# A minibinder against a glycosyltransferase 2-like protein

The target is a glycosyltransferase 2-like domain-containing protein from a Candidatus Aminicenantes bacterium.

Target sequence: MGENSPILGERMETNGSAIGICVITFKRSKRLIKMLSKIKEKTLYENYKVYIIIDHEEDQETLKEIEKSGIAETLSIEKIEMFPSSAECVKATNRSYSIGDEPFFAWISDDMEVEKGWLQEAMKCMQTFPDREGLIVFQDGIQNGRNACAGLISRNYIKTKLKGIFQNEIYKHFCADSELFRRCKLIDCVKYCPTSVVWHNHPSAKGKRKSENDTVYTQSLPLWRRDRAIFRKRREEGFK

Starting binder: MKLKPVEQFVLEYEGRFYEVLRDDDGDFWVDNDSGKKVRLTGTIKVVKKNGELFVEVDEAEMEKILAAE

This is the structural model for those sequences.
């Protein structure tokens, strides 16, 4: 706090709009609890609620670990939702748009890590859009603003400018984030906010994921080839 | 100039995959997520993993691929 009170407009930006923090997770409860603890510790923006989206109800271990951890006593968790059958990555992420009604939501995955002030910085960047709504992209250590595997977005923007489509479920696992990013960029409504840091590749872990995931990723290549072909066709058509 | 997919090749970087293409002169290109085709200017290193052929590039080349608009 400085010696002078902020101008009224700056104060309203900080506390004016509610944000849903939507966390997508599946069978990685220890990572999830750590990430939720970081949200509590690092989030300076006050007006938020947390939603937890578990990809499949078979993942009862994650639900039990959340309860056992006691994190709900210190973090405002509005809802924990489990899909009755596998939602696949795209469907689960897409639930972020419909699980709550806050004017804005951030979607993040259980393998990401927020840094101090991440949400406040993203909301400051959001205010720089002409209509004060759009897609804000974090510093993630991988894409550095060139794509949005996670981000902060306005629900009204999705409804009014993206035809109500957040993640396009024509994709099963890959490329839905790339399509969202491209749709927003085509109408000049995406901004990179490098001071909003949500690591997907933390500098201390750089390089380790590639070597450990080789077999998993090669086994997923047919699904990627399917989704990529769809993405190329939709890109040629202007993502209509 | 026509770019044709080299379907047996793929570039992987930090958990994401990118298509590899070849032009009529035999040079290799990568299609990034922005829709830009970026020509690979260095030596192509190819590593076989579980029956798939992975193209490897250094960090400087990858930054060029990712940054192209």
């Amino acid at each position: 706090m400085g010696e002078n009170s902020p101008i009224l407009g700056e104060r309203m930006e900080t506390n004016g709009s509610a944000i849903g923090i939507c966390v997508i997770t599946f069978k990685r409860s220890k990572r999830l609890i750590k990430m939720l603890s970081k949200i509590k510790e690092k989030t300076l923006y006050e007006n938020y609620k947390v939603y937890i989206i578990i990809d499949h109800e078979e993942d009862q271990e994650t639900l039990k670990e959340i309860e056992k951890s006691g994190i709900a006593e210190t973090l405002s968790i509005e809802k924990i939702e489990m899909f009755p059958s596998s939602a696949e990555c795209v469907k689960a992420t897409n639930r972020s748009y419909s699980i709550g009604d806050e004017p804005f939501f951030a979607w993040i995955s259980d393998d990401m890590e927020v840094e101090k002030g991440w949400l406040q910085e993203a909301m400051k960047c959001m205010q720089t859009f002409p209509d004060r709504e759009g897609l804000i992209v974090f510093q993630d250590g991988i894409q550095n603003g060139r794509n949005a595997c996670a981000g902060l977005i306005s629900r009204n923007y999705i409804k009014t400018k993206l035809k109500g489509i957040f993640q396009n479920e024509i994709y099963k696992h890959f490329c839905a984030d790339s399509e969202l990013f491209r749709r927003c960029k085509l109408i000049d409504c995406v901004k990179y906010c490098p001071t909003s840091v949500v690591w997907h590749n933390h500098p201390s872990a750089k390089g380790k994921r590639k070597s450990e995931n080789d077999t998993v990723y090669t086994q997923s290549l047919p699904l990627w080839r399917r989704d990529r072909a769809i993405f190329r066709k939709r890109r040629e058509e202007g993502f209509k | 100039m026509k770019l044709k997919p080299v379907e047996q090749f793929v570039l992987e970087y930090e958990g994401r995959f990118y298509e590899v293409l070849r032009d009529d002169d035999g040079d290799f290109w990568v299609d990034n997520d922005s829709g830009k085709k970026v020509r690979l200017t260095g030596t192509i290193k190819v590593v076989k993993k579980n029956g798939e052929l992975f193209v490897e590039v250094d960090e400087a080349e990858m930054e060029k691929i990712l940054a192209a608009e």

All structures here are predicted, and every binding outcome is computed from them rather than measured.

## The acidic residues and the target's arginines

The first step combines D33M, E59R and A67T. The binder's loop residue Asp33 hydrogen-bonds to target Asn147 and Ser178 and forms a salt bridge with Arg228. In the binder's helix, Glu59 grazes target Lys206 and Ala67 rests against target Arg146. Predicted affinity falls, so the starting design remains the parent sequence. Met33 lies against target Phe231, Arg59 finds no stable partner, and Thr67 only skims the surface. Losing the aspartate's polar network is the likeliest cost, though the replacements are not tested separately.

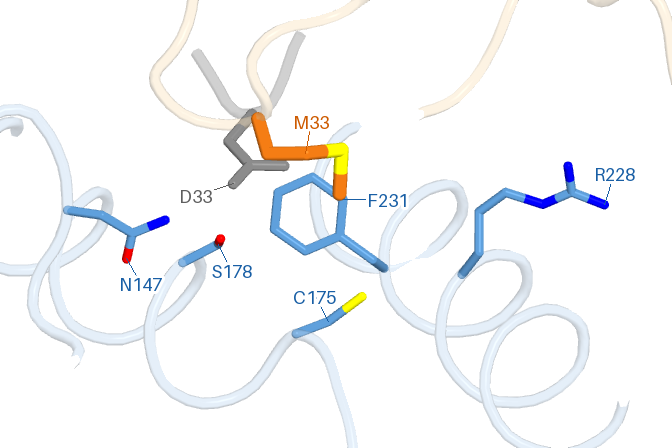
D33M, with the old side chain gray, the new one orange, and target residues including Asn147, Ser178, Arg228 and Phe231 blue. Throughout, dashed lines are the polar contacts of just the one model drawn; the text follows the consensus of the predictions, so the two can differ.

Next come D31T, N50D and E69Q. Asp31, on binder strand 4, pairs with target Arg228 and Arg235; in the loops, Asn50 hydrogen-bonds to target Thr215 and Thr218, and Glu69 pairs with target Lys185. The variant is predicted to bind far worse. It cannot be placed reliably on the target, so its contacts are unknown, but removing acids that face basic residues plausibly contributes.

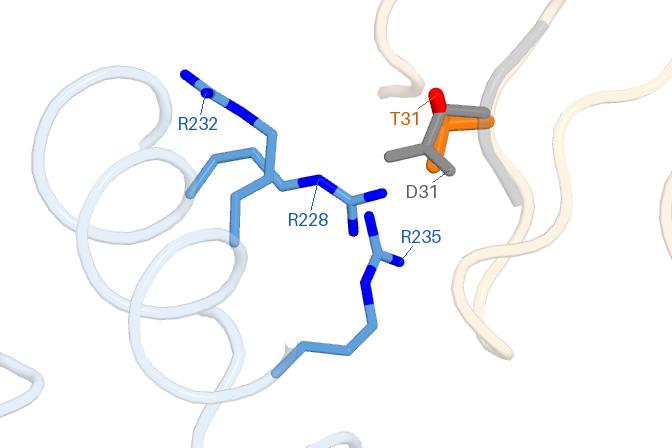
D31T, with the variant laid onto the earlier design's pose beside target Arg228, Arg232 and Arg235.

E12F, E19D and D31E add a ring and resize two acids. Binder Glu12 brushes target Tyr217, Glu19 lies against target Trp224 while pairing with Arg228 and Arg232, and Asp31 engages target Arg228 and Arg235. Predicted affinity drops. Phe12 packs against the tyrosine and Asp19 keeps its salt bridges, but Glu31 now pairs with target Arg232 and Arg235, giving up both its salt bridge and its backbone hydrogen bond to Arg228. Side-chain length may therefore matter at position 31 even when charge is conserved.

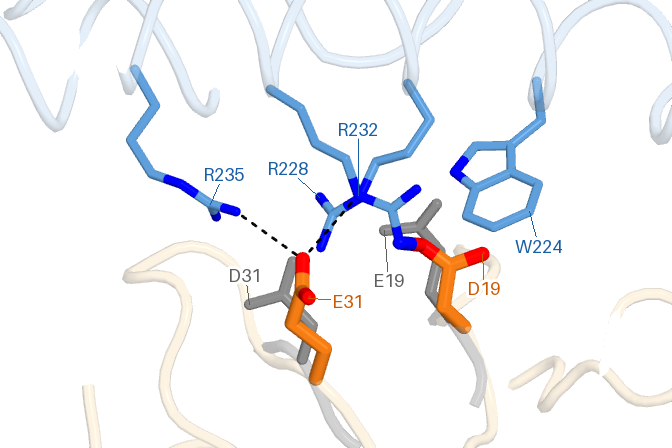
E19D and D31E with target Trp224, Arg228, Arg232 and Arg235.

The next step makes E52K and L66E. Glu52, on binder strand 7, sits against target Thr218 and Leu221 and pairs with Arg225, while the helical Leu66 lightly touches target Ile142, Gln143 and Arg146. Predicted affinity falls steeply. Lys52 retains only a glancing contact with target Leu221; Glu66 lies along target Arg146, whose salt bridge to binder Glu63 disappears. Putting a positive charge where an acid met an arginine is the most obvious suspect.

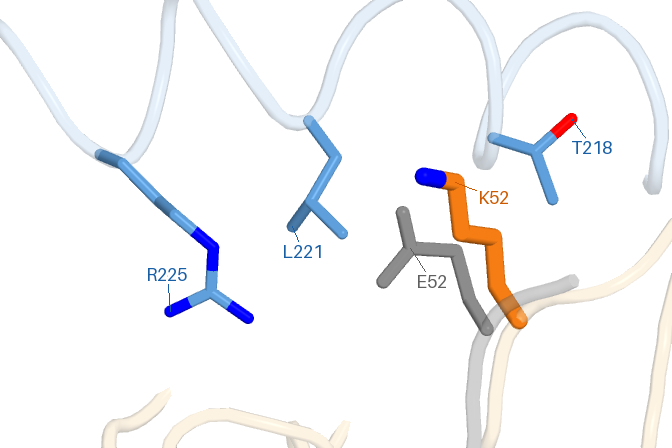
E52K beside target Thr218, Leu221 and Arg225.

## The outlying strand and loop positions

V47I and E56F alter binder strands 6 and 7, where neither Val47 nor Glu56 has a lasting contact with the target. This design is predicted to bind better and becomes the parent sequence. The new side chains do not engage the target either, although binder Glu12 gains a hydrogen bond to target Tyr217 and binder Phe54 now meets target Leu221. Direct contacts do not explain the gain; isoleucine and phenylalanine both suit β-strands and may subtly adjust the sheet.

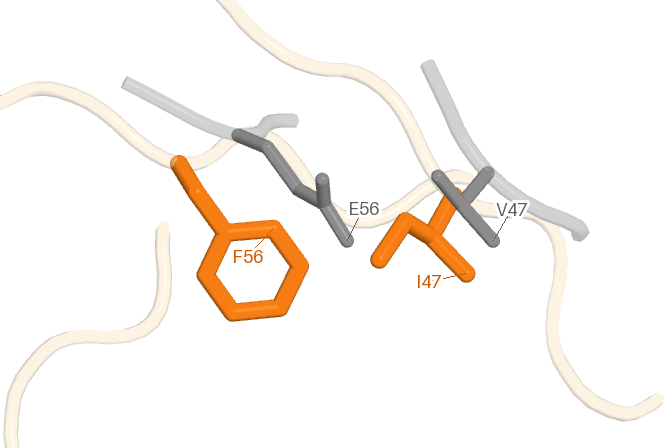
E56F and V47I, with no target residue near enough to be drawn.

P5L, E19D and K45R follow. Binder Pro5 and Lys45 have no steady partners, whereas Glu19 contacts target Trp224 and pairs with Arg228 and Arg232. Predicted affinity rises, and all three replacements are carried forward. Asp19 preserves the salt bridges, Leu5 just reaches target Arg232, and Arg45 stays unengaged. A shorter acid may lose less freedom on binding, but E19D also appeared in an unfavorable combination, and its own contribution is unresolved.

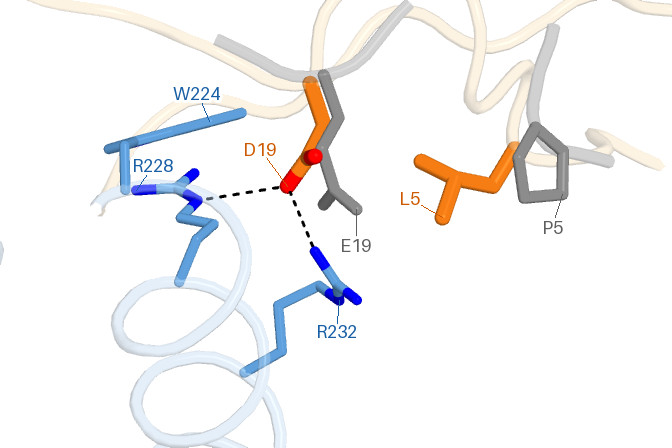
E19D and P5L with target Trp224, Arg228 and Arg232.

## Strand 2 and its neighbors

The next pair is R16Q and L66E. Arg16, on binder strand 2, forms a salt bridge with target Asp177 and a hydrogen bond to Ser178, while Leu66 skims the target loop around Gln143. The result is predicted to bind worse. Gln16 merely grazes target Gln143, and Glu66 takes over from binder Glu63 as the partner of target Arg146. Since that salt bridge is only exchanged, the missing positive charge at position 16 seems the likelier cause.

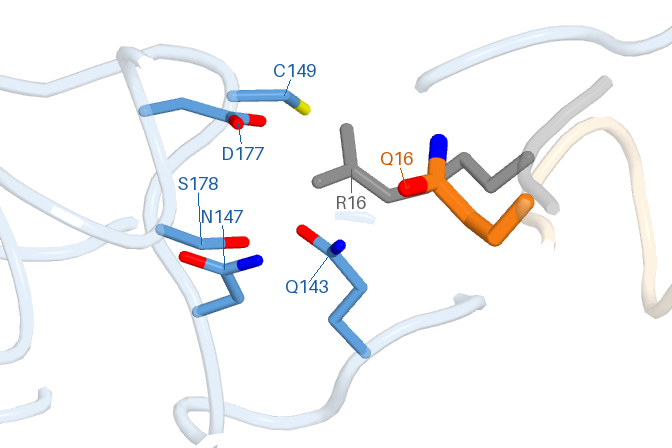
R16Q among target Gln143, Asn147, Asp177 and Ser178.

Y18F removes a hydroxyl and E52D shortens an acid. Binder Tyr18 has only marginal contact with target Gln143 and Trp224, and Glu52 meets target Leu221 and Arg225. Predicted affinity is essentially unchanged, and the parent sequence stays. Phe18 still brushes the tryptophan, and Asp52 keeps the glutamate's partners. Set beside E52K, this suggests that charge matters more than length at position 52.

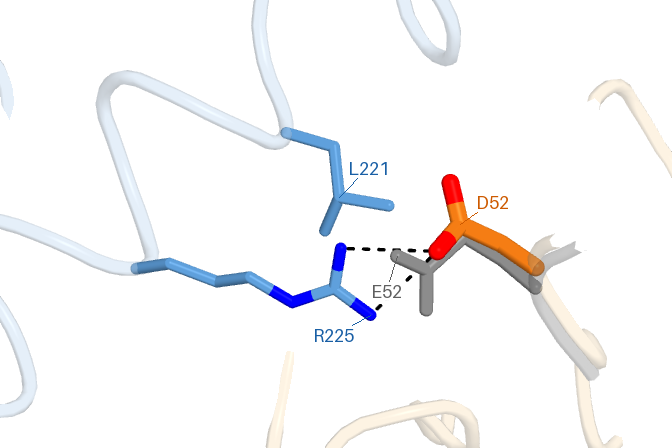
E52D with target Leu221 and Arg225.

R16Y and Y18M both fall on strand 2, where Arg16 holds target Asp177 and Ser178 and Tyr18 sits at the fringe of target Gln143 and Trp224. Predicted affinity falls. Tyr16 settles against target Ile142, Gln143 and His200, hydrogen-bonding to the histidine, while Met18 remains marginal. The new packing apparently does not repay the lost salt bridge, a reading consistent with R16Q.

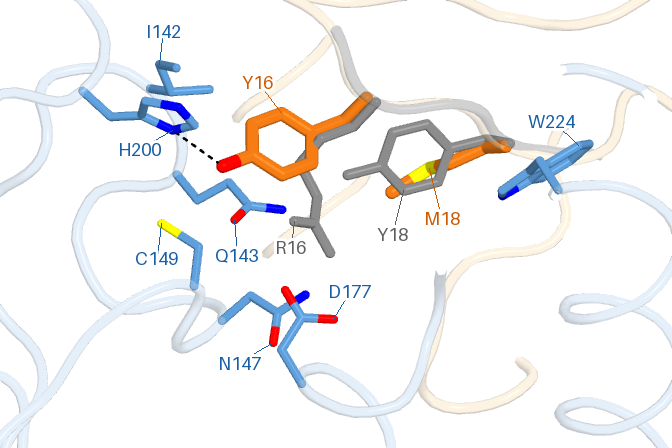
R16Y and Y18M with target residues including Ile142, Gln143, Asp177, His200 and Trp224.

The following step introduces F9L and E14V. Phe9, on binder strand 1, grazes target Arg225, and the loop residue Glu14 rests on target Ile142 and hydrogen-bonds to Asn201. This variant is predicted to bind much worse. The binder shifts on the target, leaving Val14 without a stable contact and Leu9 just touching target Trp224. A β-branched, nonpolar residue may fit this loop poorly, though F9L could share the blame.

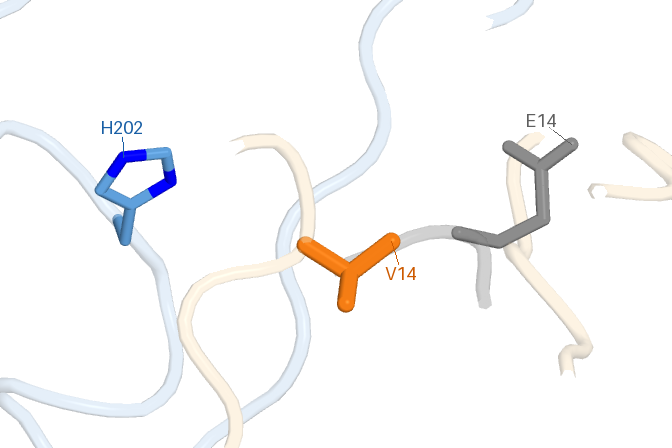
E14V near target His202, with the old binder laid onto the new pose.

E14N and N32L come next. Binder Glu14 again starts from its contacts with target Ile142 and Asn201, and Asn32, on strand 4, has a backbone hydrogen bond to target Arg235. Predicted affinity rises, and both replacements enter the parent sequence. Asn14 stays against target Ile142 and makes a backbone hydrogen bond with Gln143; Leu32 keeps the existing backbone bond, and binder Leu66 closes onto target Arg146. Position 14 thus seems to need no charge, and a polar residue comfortable in turns may suit it better than valine. Either replacement could carry the gain.

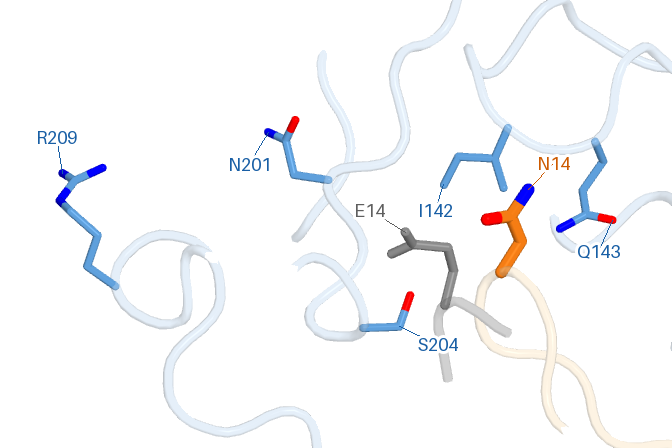
E14N with target residues including Ile142, Gln143 and Asn201.

## The binder's helix and the face of its sheet

Y18W, F54Y and E63D are made together. Binder Tyr18 brushes target Trp224, Phe54 on strand 7 lies against target Leu221, and the helical Glu63 pairs with target Arg146. The design is predicted to bind worse. Both new rings keep the old contacts, but Asp63 loses hold of the target, and binder Arg16 loses its bridge to target Asp177. Aspartate may simply be too short to reach from the helix.

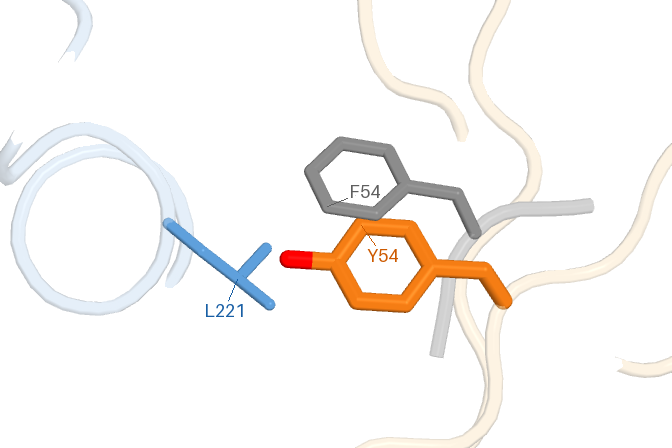
F54Y beside target Leu221.

D19M, E52Q and E69L each neutralize a binder acid. Asp19 pairs with target Arg228 and Arg232, Glu52 with target Arg225, and Glu69, in this parent sequence, with target Arg182. Predicted affinity falls sharply. No dependable binding arrangement emerges, so there are no new contacts to read. As with the step containing D31T and E69Q, weakened charge complementarity is a reasonable inference.

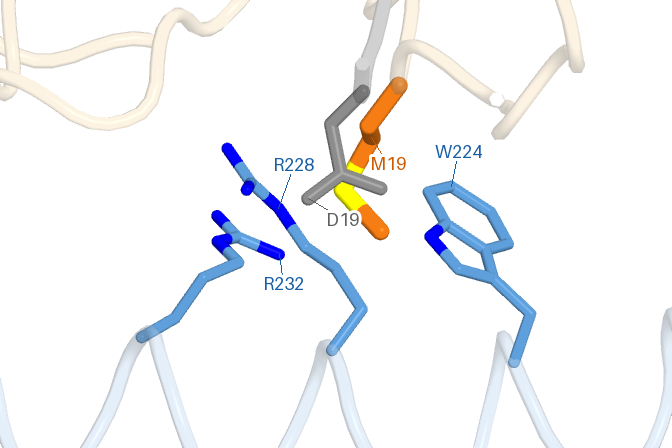
D19M with target Trp224, Arg228 and Arg232.

In the step combining L5W and E63Q, binder Leu5 starts out grazing target Arg232, and Glu63 pairs with target Arg146. Predicted affinity declines. Neither new side chain holds a contact, and binder Glu7, Arg16 and Glu69 lose their links to target Arg225, Asp177 and Arg182, respectively. Glutamine has glutamate's length and aspartate its charge, so position 63 may need both, although neither was tried alone.

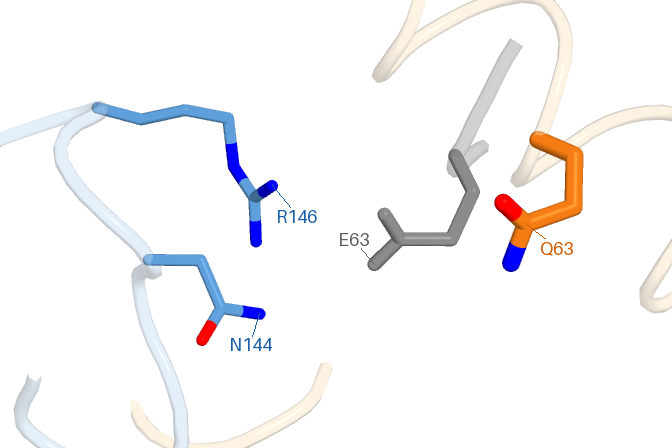
E63Q near target Asn144 and Arg146.

L5F, F9E and Y18E change lightly engaged binder residues: Leu5, Phe9 and Tyr18 skim target Arg232, Arg225 and Trp224, respectively. The variant is predicted to bind far worse. Phe5 has no stable partner and the new glutamates remain marginal, while binder Glu7 and Glu63 lose their bonds to target Arg225 and Arg146. The local contacts hardly explain so large a fall. Perhaps the strand aromatics support the binder's own fold in a way that acids cannot.

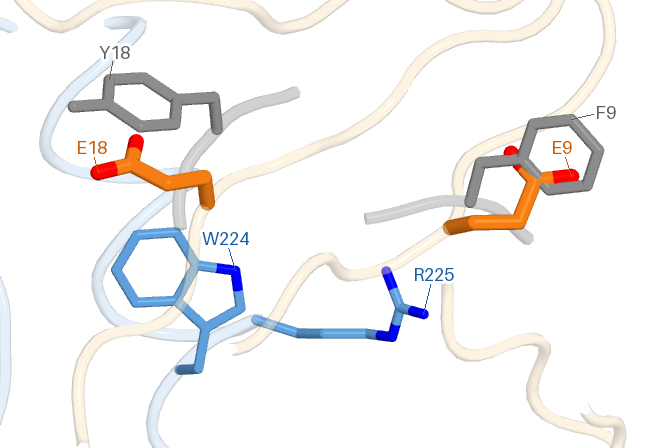
Y18E and F9E with target Trp224 and Arg225.

## The interface as a whole

The best design carries P5L, E14N, E19D, N32L, K45R, V47I and E56F. It is predicted to bind far better than the starting binder, and its interface is modelled with confidence.

Final sequence: MKLKLVEQFVLEYNGRFYDVLRDDDGDFWVDLDSGKKVRLTGTIRVIKKNGELFVFVDEAEMEKILAAE

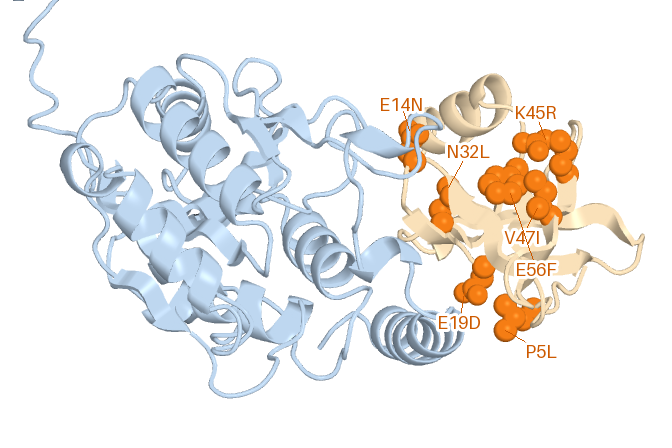
The final complex, with the target pale blue, the binder pale orange and side chains that differ from the start as orange spheres.

The predictions favor well-placed acids facing the target's arginines: binder Asp19, Asp31 and Asp33 around target Arg228, Arg232 and Arg235, Glu52 at target Arg225, Glu63 at target Arg146, and Glu69 at target Arg182. Either acid appears workable at positions 19 and 52, whereas 31 seems to prefer aspartate and 63 glutamate. Binder Arg16 supplies the opposite charge for target Asp177.

Alongside these charges, the modelled interface keeps nonpolar binder residues Val10, Phe17 and Phe54 over the patch formed by target Leu221 and Trp224, and a polar residue at binder position 14 beside target Ile142. The predicted gains come from steps that preserve this framework while changing its surroundings.

Because replacements always came in groups, each preference is an inference. With that caution, the predictions argue against neutralizing or reversing the paired acids, trading binder Arg16 for a neutral residue, putting valine at position 14, or turning the aromatics at positions 9 and 18 into acids merely because the target surface is basic.